# Side-chain replacements in a minibinder against an MmcQ/YjbR family protein

The target was an MmcQ/YjbR family DNA-binding protein, or possibly one domain of it. Its site consisted mainly of strands and loops, with aromatic and aliphatic side chains alongside several lysines and arginines.

Target sequence: MTLFDRKTFDRVLGEWPGVRFVDQWDSHVAKVGDKVFAVLGEREDWRLVVKCSEESFEILTSLEGIAQAPYFAKRKWISIGDHSPLEQEELEHYVRRSYELVAAGLTKKLRGELGIVIDNAPRL

Starting binder, 91 residues: GVLEELIEEFEEIYQELEDESAEEFIEAAIEALARFMRKNGVYENEEEAEDYEANFAIKLWIAYNYVEEKGGSKSDLLEMVKEIARELRFQ

Predicted complex (target, then binder):
Amino acid sequence: MTLFDRKTFDRVLGEWPGVRFVDQWDSHVAKVGDKVFAVLGEREDWRLVVKCSEESFEILTSLEGIAQAPYFAKRKWISIGDHSPLEQEELEHYVRRSYELVAAGLTKKLRGELGIVIDNAPRL
Amino acid sequence: GVLEELIEEFEEIYQELEDESAEEFIEAAIEALARFMRKNGVYENEEEAEDYEANFAIKLWIAYNYVEEKGGSKSDLLEMVKEIARELRFQ
């Protein structure tokens, strides 16, 4: 079972501070605070949408089944499809990174209220 | 107000792209929304601004995918885009 399975998605992400889920039409959206950090979709080319670092963007979009998410300016969001080579552990890594990147953009006050601790060390 | 200006802009884009695909319409709508939010939004930093723009671009793209999956029309999509715009709360 990968993160493309909704039960797995909710179980893994739901353990993280400040995470909540919203269904919007046929998509399942994960938020930290009031900001989206992951979308679970049903389209084969759009199963998982996450934010990534610029370095990861260049690496990941060179892989089959992974592309810049359409119309998301600044080349920081990717779509991961059914045919991507990423394994469960890699999917969890990149969703965790998306959570960290988006949570870093919240105010320090809000992160404190939600119990979020973000490591400043650079990583993919 | 300013929200009505955005809704009117979506209607203008819809009419200007009458002969184009729903994908071209949603692309233009996303760009129009991004410009509108930068003009009217209050952000603590550039990262926050980009994330809010992404939030709404994601909503518009989800609406597009839903309309395409259900066999809806461009006019159905226009109404969903307006509904999403009405969810904006400007600070």

Binder helix 3 supplied most of the starting interface, while helix 2 met target Tyr71 and helix 4 met target Trp25. All structures were modeled, so every effect on binding described here is a prediction rather than a measurement.

## Trial 1

Binder asparagine 55, in helix 3, was changed to glutamine. The asparagine had rested against target Lys35 and Val36 and hydrogen-bonded to the Val36 backbone.

The predicted effect was positive, and this design became the current lead. Gln55 kept those interactions, while other binder residues gained contacts with target Gln24, Trp25 and Arg75, and binder Ile62 left Gln24. The longer side chain may have let the binder settle differently without giving up the backbone bond.

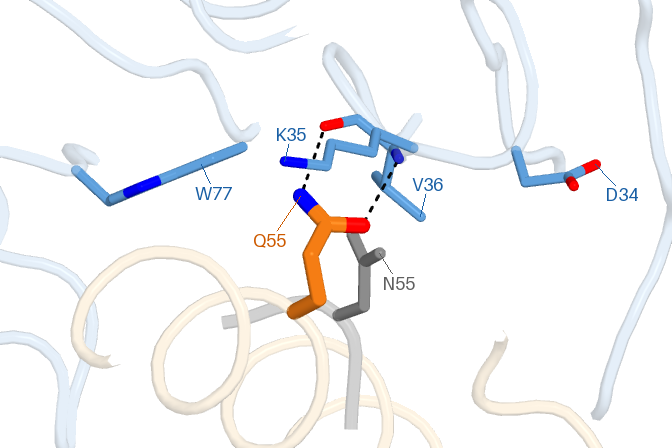
Asparagine 55 (gray) to glutamine (orange), with target Asp34, Lys35, Val36 and Trp77 in blue. Here and below, any dashes link polar atoms that lie close in one sampled model; the text counts only contacts that most of the models share.

## Trial 2

Three replacements came together: glutamate 23 to aspartate, glutamate 27 to arginine and tyrosine 64 to histidine. In helix 2, Glu23 had grazed target Tyr71 and Glu27 had lain against it; Tyr64, in helix 3, had no consistent partner.

With a positive predicted effect, all three were carried forward. Asp23 and His64 hydrogen-bonded to target Tyr71, Arg27 maintained the packing, and binder Glu68 gained a salt bridge to target Arg43. Polar partners for the tyrosine plausibly helped, although no replacement was tested alone.

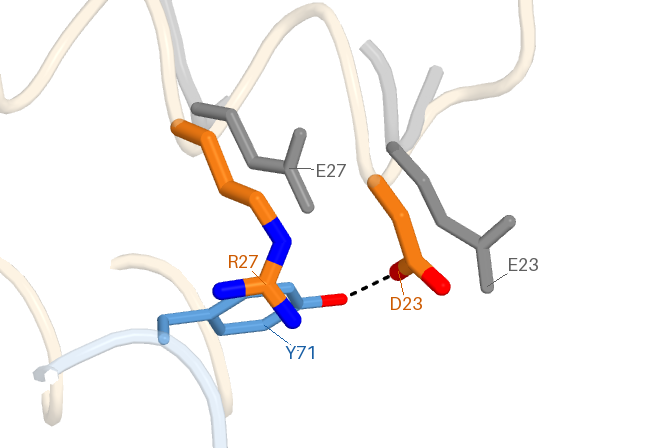
Glutamate 23 to aspartate and glutamate 27 to arginine, beside target Tyr71.

## Trial 3

In helix 3, glutamate 50 was changed to histidine and glutamate 53 to aspartate. Glu50 had formed salt bridges with target Lys74 and Lys76, whereas Glu53 had made no lasting contact.

The predicted effect was negative, and neither was kept. His50 only leaned on target Lys74, and Asp53 remained unengaged. Losing a negative charge beside this basic loop was a likely cost.

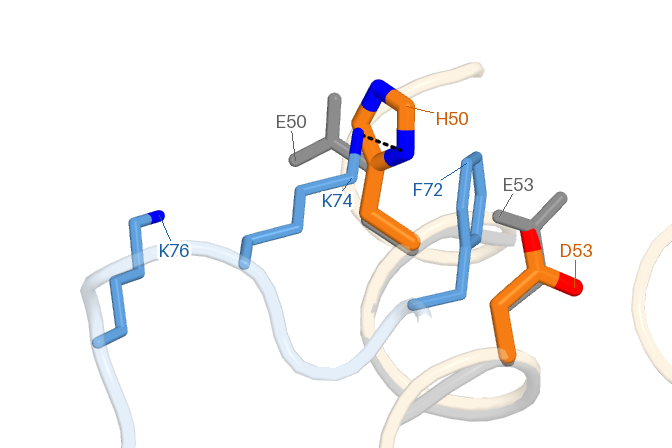
Glutamate 50 to histidine and glutamate 53 to aspartate, with target Phe72, Lys74 and Lys76.

## Trial 4

This trial changed aspartate 51 to proline, isoleucine 58 to alanine and tyrosine 66 to phenylalanine, all in helix 3. Asp51 had paired with target Lys35 and Lys51, Ile58 had contacted target Val36 and Trp77, and Tyr66 had met target Trp25 and Asp26.

The set was discarded after a strongly negative predicted effect. The binder could no longer be placed reliably on the target. Proline may have distorted the helix and alanine left a hydrophobic gap, but the contributions could not be separated.

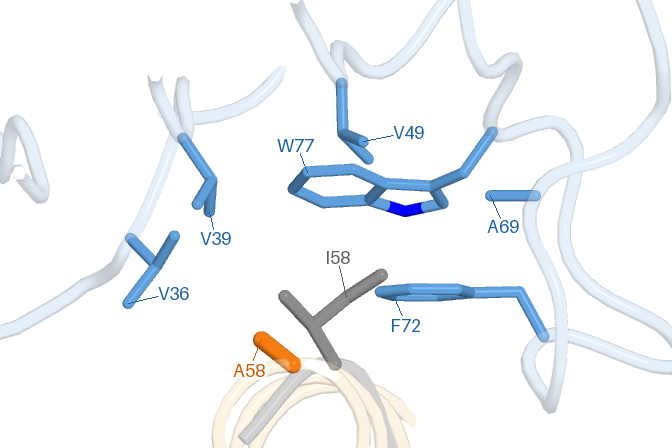
Isoleucine 58 to alanine, among target Val36, Val39, Phe72 and Trp77.

## Trial 5

The replacements were aspartate 23 to glutamate, asparagine 65 to leucine and glutamate 83 to glutamine. Asp23 had hydrogen-bonded to target Tyr71. Asn65, in helix 3, had bonded to target Arg43 and touched Trp46, while Glu83, in helix 4, had contacted target Trp25.

The predicted effect was neutral, leaving the current lead in place. All three new residues packed against the same partners, but the hydrogen bonds disappeared, suggesting that those bonds were not essential.

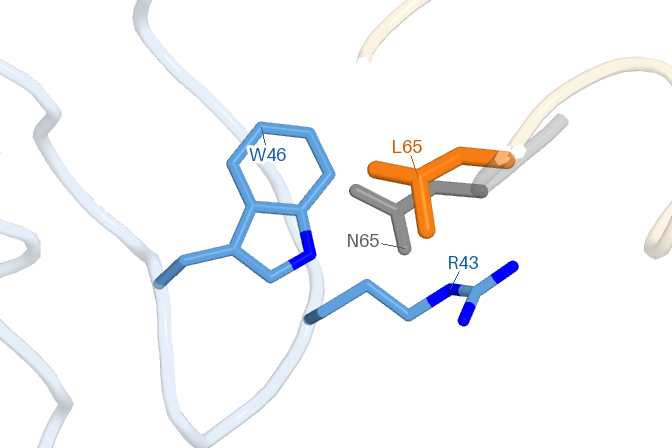
Asparagine 65 to leucine, with target Arg43 and Trp46.

## Trial 6

Isoleucine 30 was changed to proline, glutamate 53 to leucine and glutamine 55 to glutamate. Ile30, in helix 2, had pressed against target Tyr71, Glu53 had lacked a stable partner, and Gln55 had engaged target Lys35 and Val36.

Their combined predicted effect was negative, so they were dropped. Pro30 met target Phe72 instead, and binder Asp23 and Arg27 also lost Tyr71. Glu55 still touched target Val36 but lost the backbone bond. Proline probably disturbed helix 2, and glutamate's lack of an amide donor may have added to the cost.

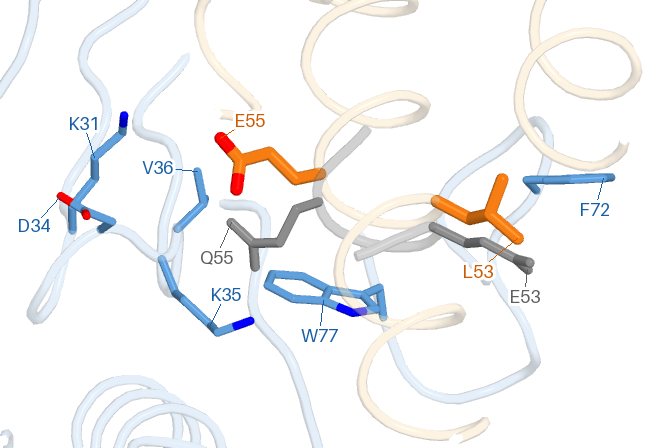
Glutamine 55 to glutamate and glutamate 53 to leucine, with target Lys35, Val36, Phe72 and Trp77.

## Trial 7

This trial paired isoleucine 26 to lysine, in helix 2, with glutamate 83 to isoleucine. The old residues had touched target Tyr71 and Trp25, respectively.

The predicted effect was negligible, and the current lead stood. Ile83 stayed on target Trp25, Lys26 found no regular partner, and binder Asp23, Trp61 and His64 each lost an interaction with target Tyr71. These losses did not explain the unchanged outcome.

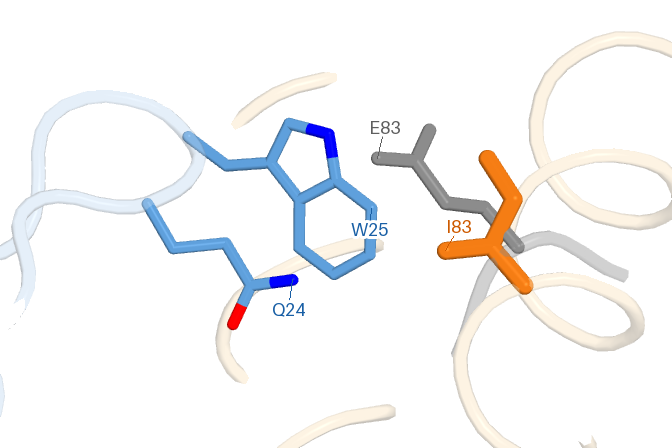
Glutamate 83 to isoleucine, near target Gln24 and Trp25.

## Trial 8

Isoleucine 13 was changed to valine, alanine 54 to aspartate and alanine 57 to threonine. Ile13, in helix 1, had no persistent target contact. In helix 3, Ala54 had faced target Phe72 and Trp77, and Ala57 target Tyr71 and Phe72.

The predicted effect was positive, and all three entered the current lead. Asp54 kept the aromatic contacts, formed salt bridges with target Lys51 and Arg75, and hydrogen-bonded to Trp77. Thr57 retained alanine's partners, and Val13 stayed out of the interface. A carboxylate among basic residues was the likeliest source of the gain, though it was not isolated.

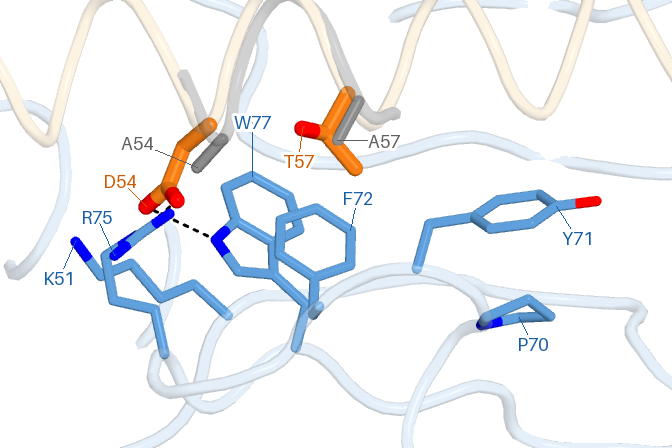
Alanine 54 to aspartate and alanine 57 to threonine, with target Lys51, Tyr71, Phe72, Arg75 and Trp77.

## Trial 9

Glutamate 47 to tyrosine, in helix 3, was combined with isoleucine 84 to methionine, in helix 4. Glu47 had made no sustained target contact, while Ile84 had rested on target Trp25.

A negative predicted effect ruled out the pair. Tyr47 merely brushed target Arg123, Met84 stayed against target Trp25, and binder Lys59 and Glu87 lost hydrogen bonds to target Gln24. The same bonds had gone without penalty in trial 5, so the cause remained unclear.

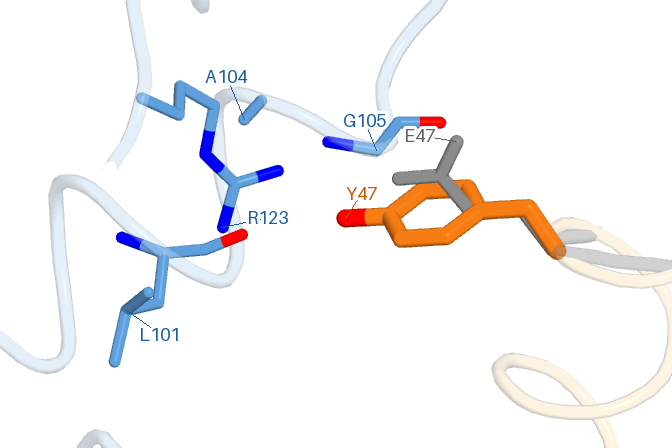
Glutamate 47 to tyrosine, with target Leu101, Ala104, Gly105 and Arg123.

## Trial 10

The replacements were aspartate 54 to tyrosine, threonine 57 to serine and methionine 80 to serine. Asp54 had made polar links to target Lys51, Arg75 and Trp77. Thr57 had touched target Tyr71 and Phe72, and Met80, in helix 4, target Trp25.

The predicted effect was large and negative, and none was retained. Tyr54 lay against target Phe72, Lys74, Lys76 and Trp77 without aspartate's salt bridges or hydrogen bond. Ser57 lost target Tyr71, while Ser80 still reached target Trp25. The missing charge probably mattered, as might the smaller size of the serines.

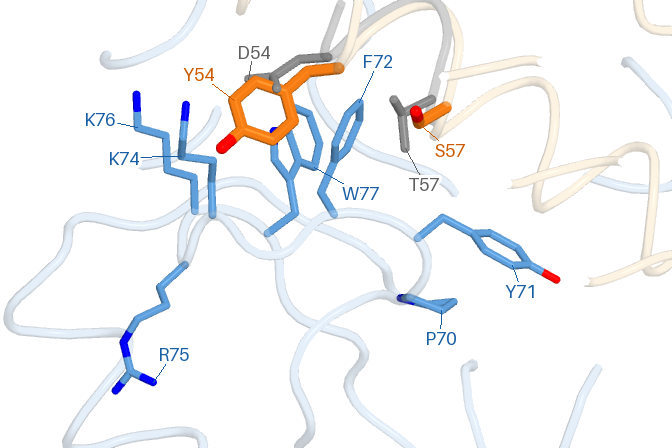
Aspartate 54 to tyrosine and threonine 57 to serine, with target Tyr71, Phe72, Arg75 and Trp77.

## Trial 11

Aspartate 23 and aspartate 54 were each changed to phenylalanine. The first had hydrogen-bonded to target Tyr71, and the second had engaged target Lys51, Phe72, Arg75 and Trp77.

The current lead was kept, as the predicted effect was strongly negative. Phe23 contacted target Tyr71 and Phe54 target Phe72 and Trp77, but neither made polar bonds. Together with trial 10, this suggested that aromatic packing could not substitute for the small acid at position 54.

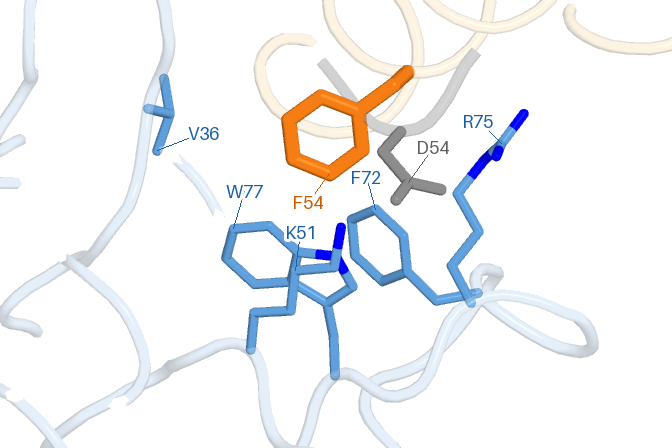
Aspartate 54 to phenylalanine, with target Lys51, Phe72, Arg75 and Trp77.

## Trial 12

Isoleucine 26 was changed to valine and tryptophan 61 to methionine. Ile26 had touched target Tyr71, while Trp61, in helix 3, had sat among target Trp46, Val49, Pro70 and Tyr71.

Both were adopted, their predicted effect being positive. Val26 preserved its contact, and Met61 kept all of tryptophan's partners except Tyr71. Flexible methionine may have fitted this hydrophobic patch more easily, but the contacts alone did not account for the gain.

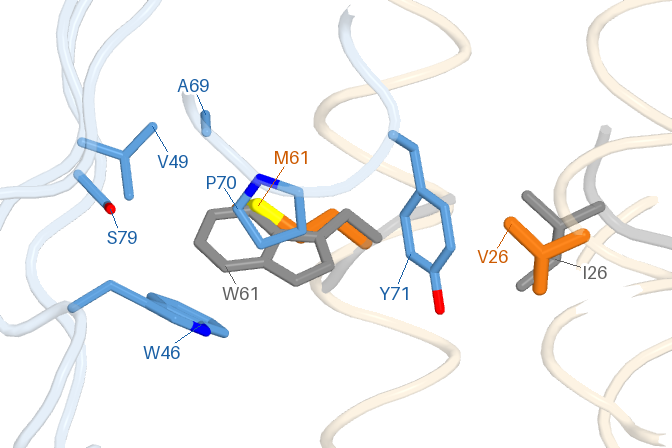
Tryptophan 61 to methionine and isoleucine 26 to valine, with target Trp46, Val49, Pro70 and Tyr71.

## Trial 13

This trial changed lysine 59 to glycine, glutamate 87 to glutamine and arginine 89 to glycine. Lys59, in helix 3, had touched target Gln24 near the like-charged Lys31. Glu87, in helix 4, had hydrogen-bonded to target Gln24, and loop residue Arg89 had no stable target partner.

The predicted effect was neutral, and the set was not adopted. Gln87 kept the bond, Gly59 skimmed target Trp25, and Gly89 remained uninvolved. Relief of charge repulsion may have offset the cost of glycine in a helix.

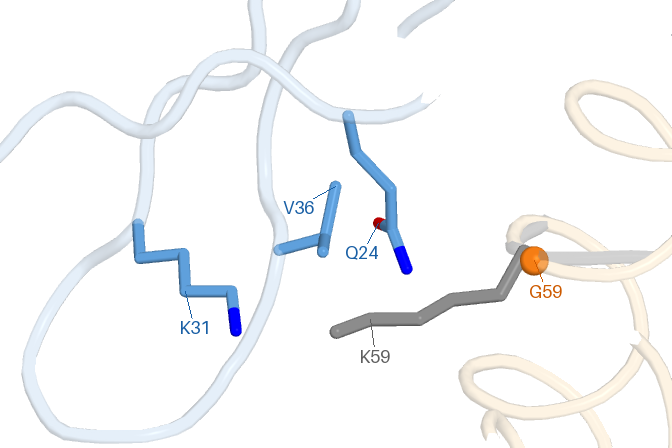
Lysine 59 to glycine, with target Gln24, Lys31 and Val36.

## Trial 14

Isoleucine 30 was changed to histidine, glutamine 55 to asparagine and glutamate 87 to leucine. Their target partners had been Tyr71 for Ile30, Lys35 and Val36 for Gln55, and Gln24 for Glu87.

A strongly negative predicted effect left the current lead unchanged. His30 scarcely reached target Tyr71, and Leu87 disengaged. Asn55 bonded to the backbone of target Asp34 and Val36 but lost glutamine's packing. The result agreed with trial 1, although all three replacements may have contributed.

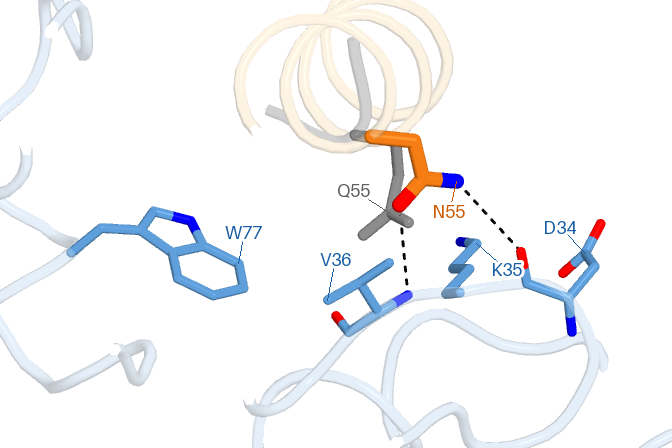
Glutamine 55 to asparagine, with target Asp34, Lys35, Val36 and Trp77.

## Trial 15

The replacements were leucine 33 to phenylalanine and methionine 37 to leucine, both in helix 2, and glutamate 87 to glutamine. Only Glu87 had held a regular contact, its hydrogen bond to target Gln24.

There was essentially no predicted effect, and none was carried forward. Phe33 and Leu37 stayed off the interface, while Gln87 only grazed target Gln24, again suggesting that this bond was dispensable.

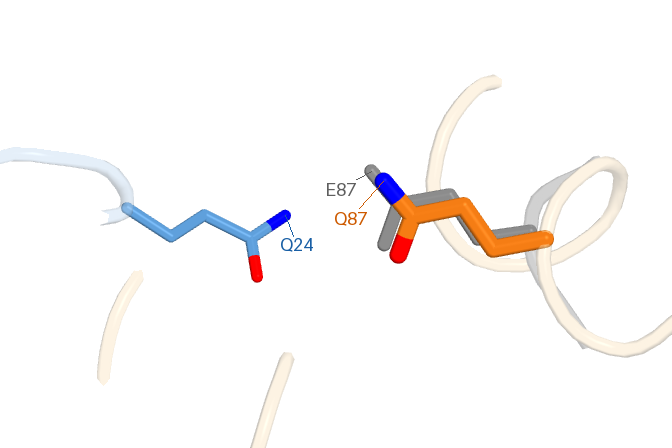
Glutamate 87 to glutamine, beside target Gln24.

## Trial 16

Isoleucine 30 was changed to phenylalanine, glutamate 50 to isoleucine and glutamate 53 to alanine. Ile30 had contacted target Tyr71. In the current lead, Glu50 lay against target Arg75 and Glu53 formed a salt bridge with it.

The predicted effect was negative, and the replacements were set aside. Ile50 still met target Arg75, but Ala53 could not pair with its charge, and Phe30 made only marginal contact with target Tyr71. Either loss could have been responsible.

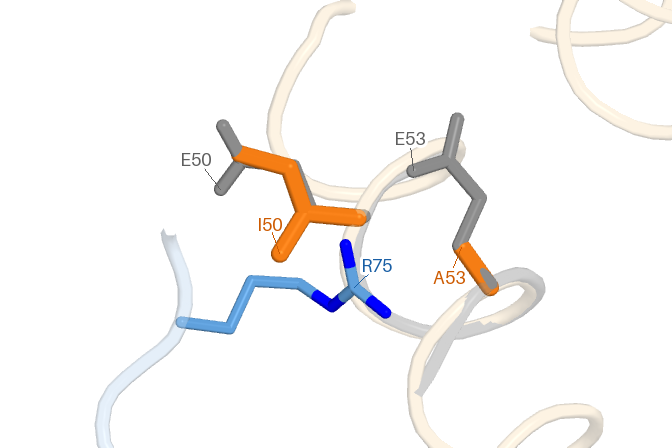
Glutamate 50 to isoleucine and glutamate 53 to alanine, beside target Arg75.

## The best design and the target's preferences

The best design came from trial 12 and combined the replacements of trials 1, 2, 8 and 12. It was predicted to be far better than the starting binder, with a confidently modeled interface.

Final sequence: GVLEELIEEFEEVYQELEDESADEFVRAAIEALARFMRKNGVYENEEEAEDYEDQFTIKLMIAHNYVEEKGGSKSDLLEMVKEIARELRFQ

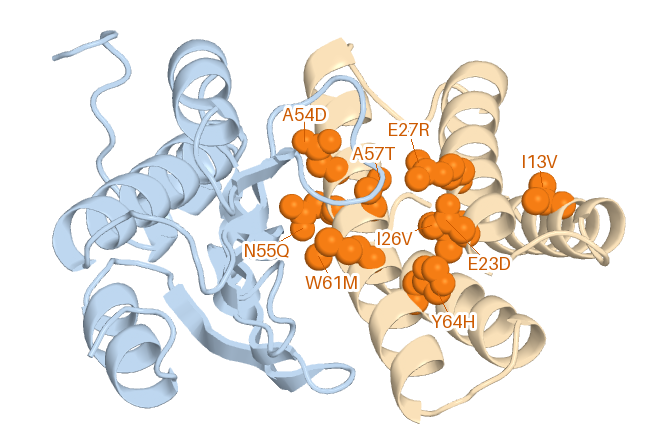
The final complex, with the target pale blue, the binder pale orange and side chains that differ from the start as orange spheres.

The predictions favored an interface carried by binder helix 3, with a hydrophobic center: Ile58 against target Val36, Phe72 and Trp77, a flexible Met61 against target Trp46, Val49 and Pro70, and the never-varied Ile62 against target Trp25, Ser27 and Val39. Beside this center, they favored glutamine at binder position 55 for the target Val36 backbone, and acids at 50, 51, 53 and especially 54 facing target Lys35 and Arg75.

On the flanks, the favored design surrounded target Tyr71 with aliphatic side chains at binder positions 26 and 30, arginine at 27, threonine at 57 and hydrogen-bonding groups at 23 and 64. Binder Tyr66, Met80 and Ile84 helped cover target Trp25.

The predictions disfavored designs with aromatic rings at binder position 30 or 54, proline in the interface helices, alanine at 58, or fewer acids facing the basic loop. Most of these preferences were inferred from grouped replacements; only glutamine at 55 was tested alone.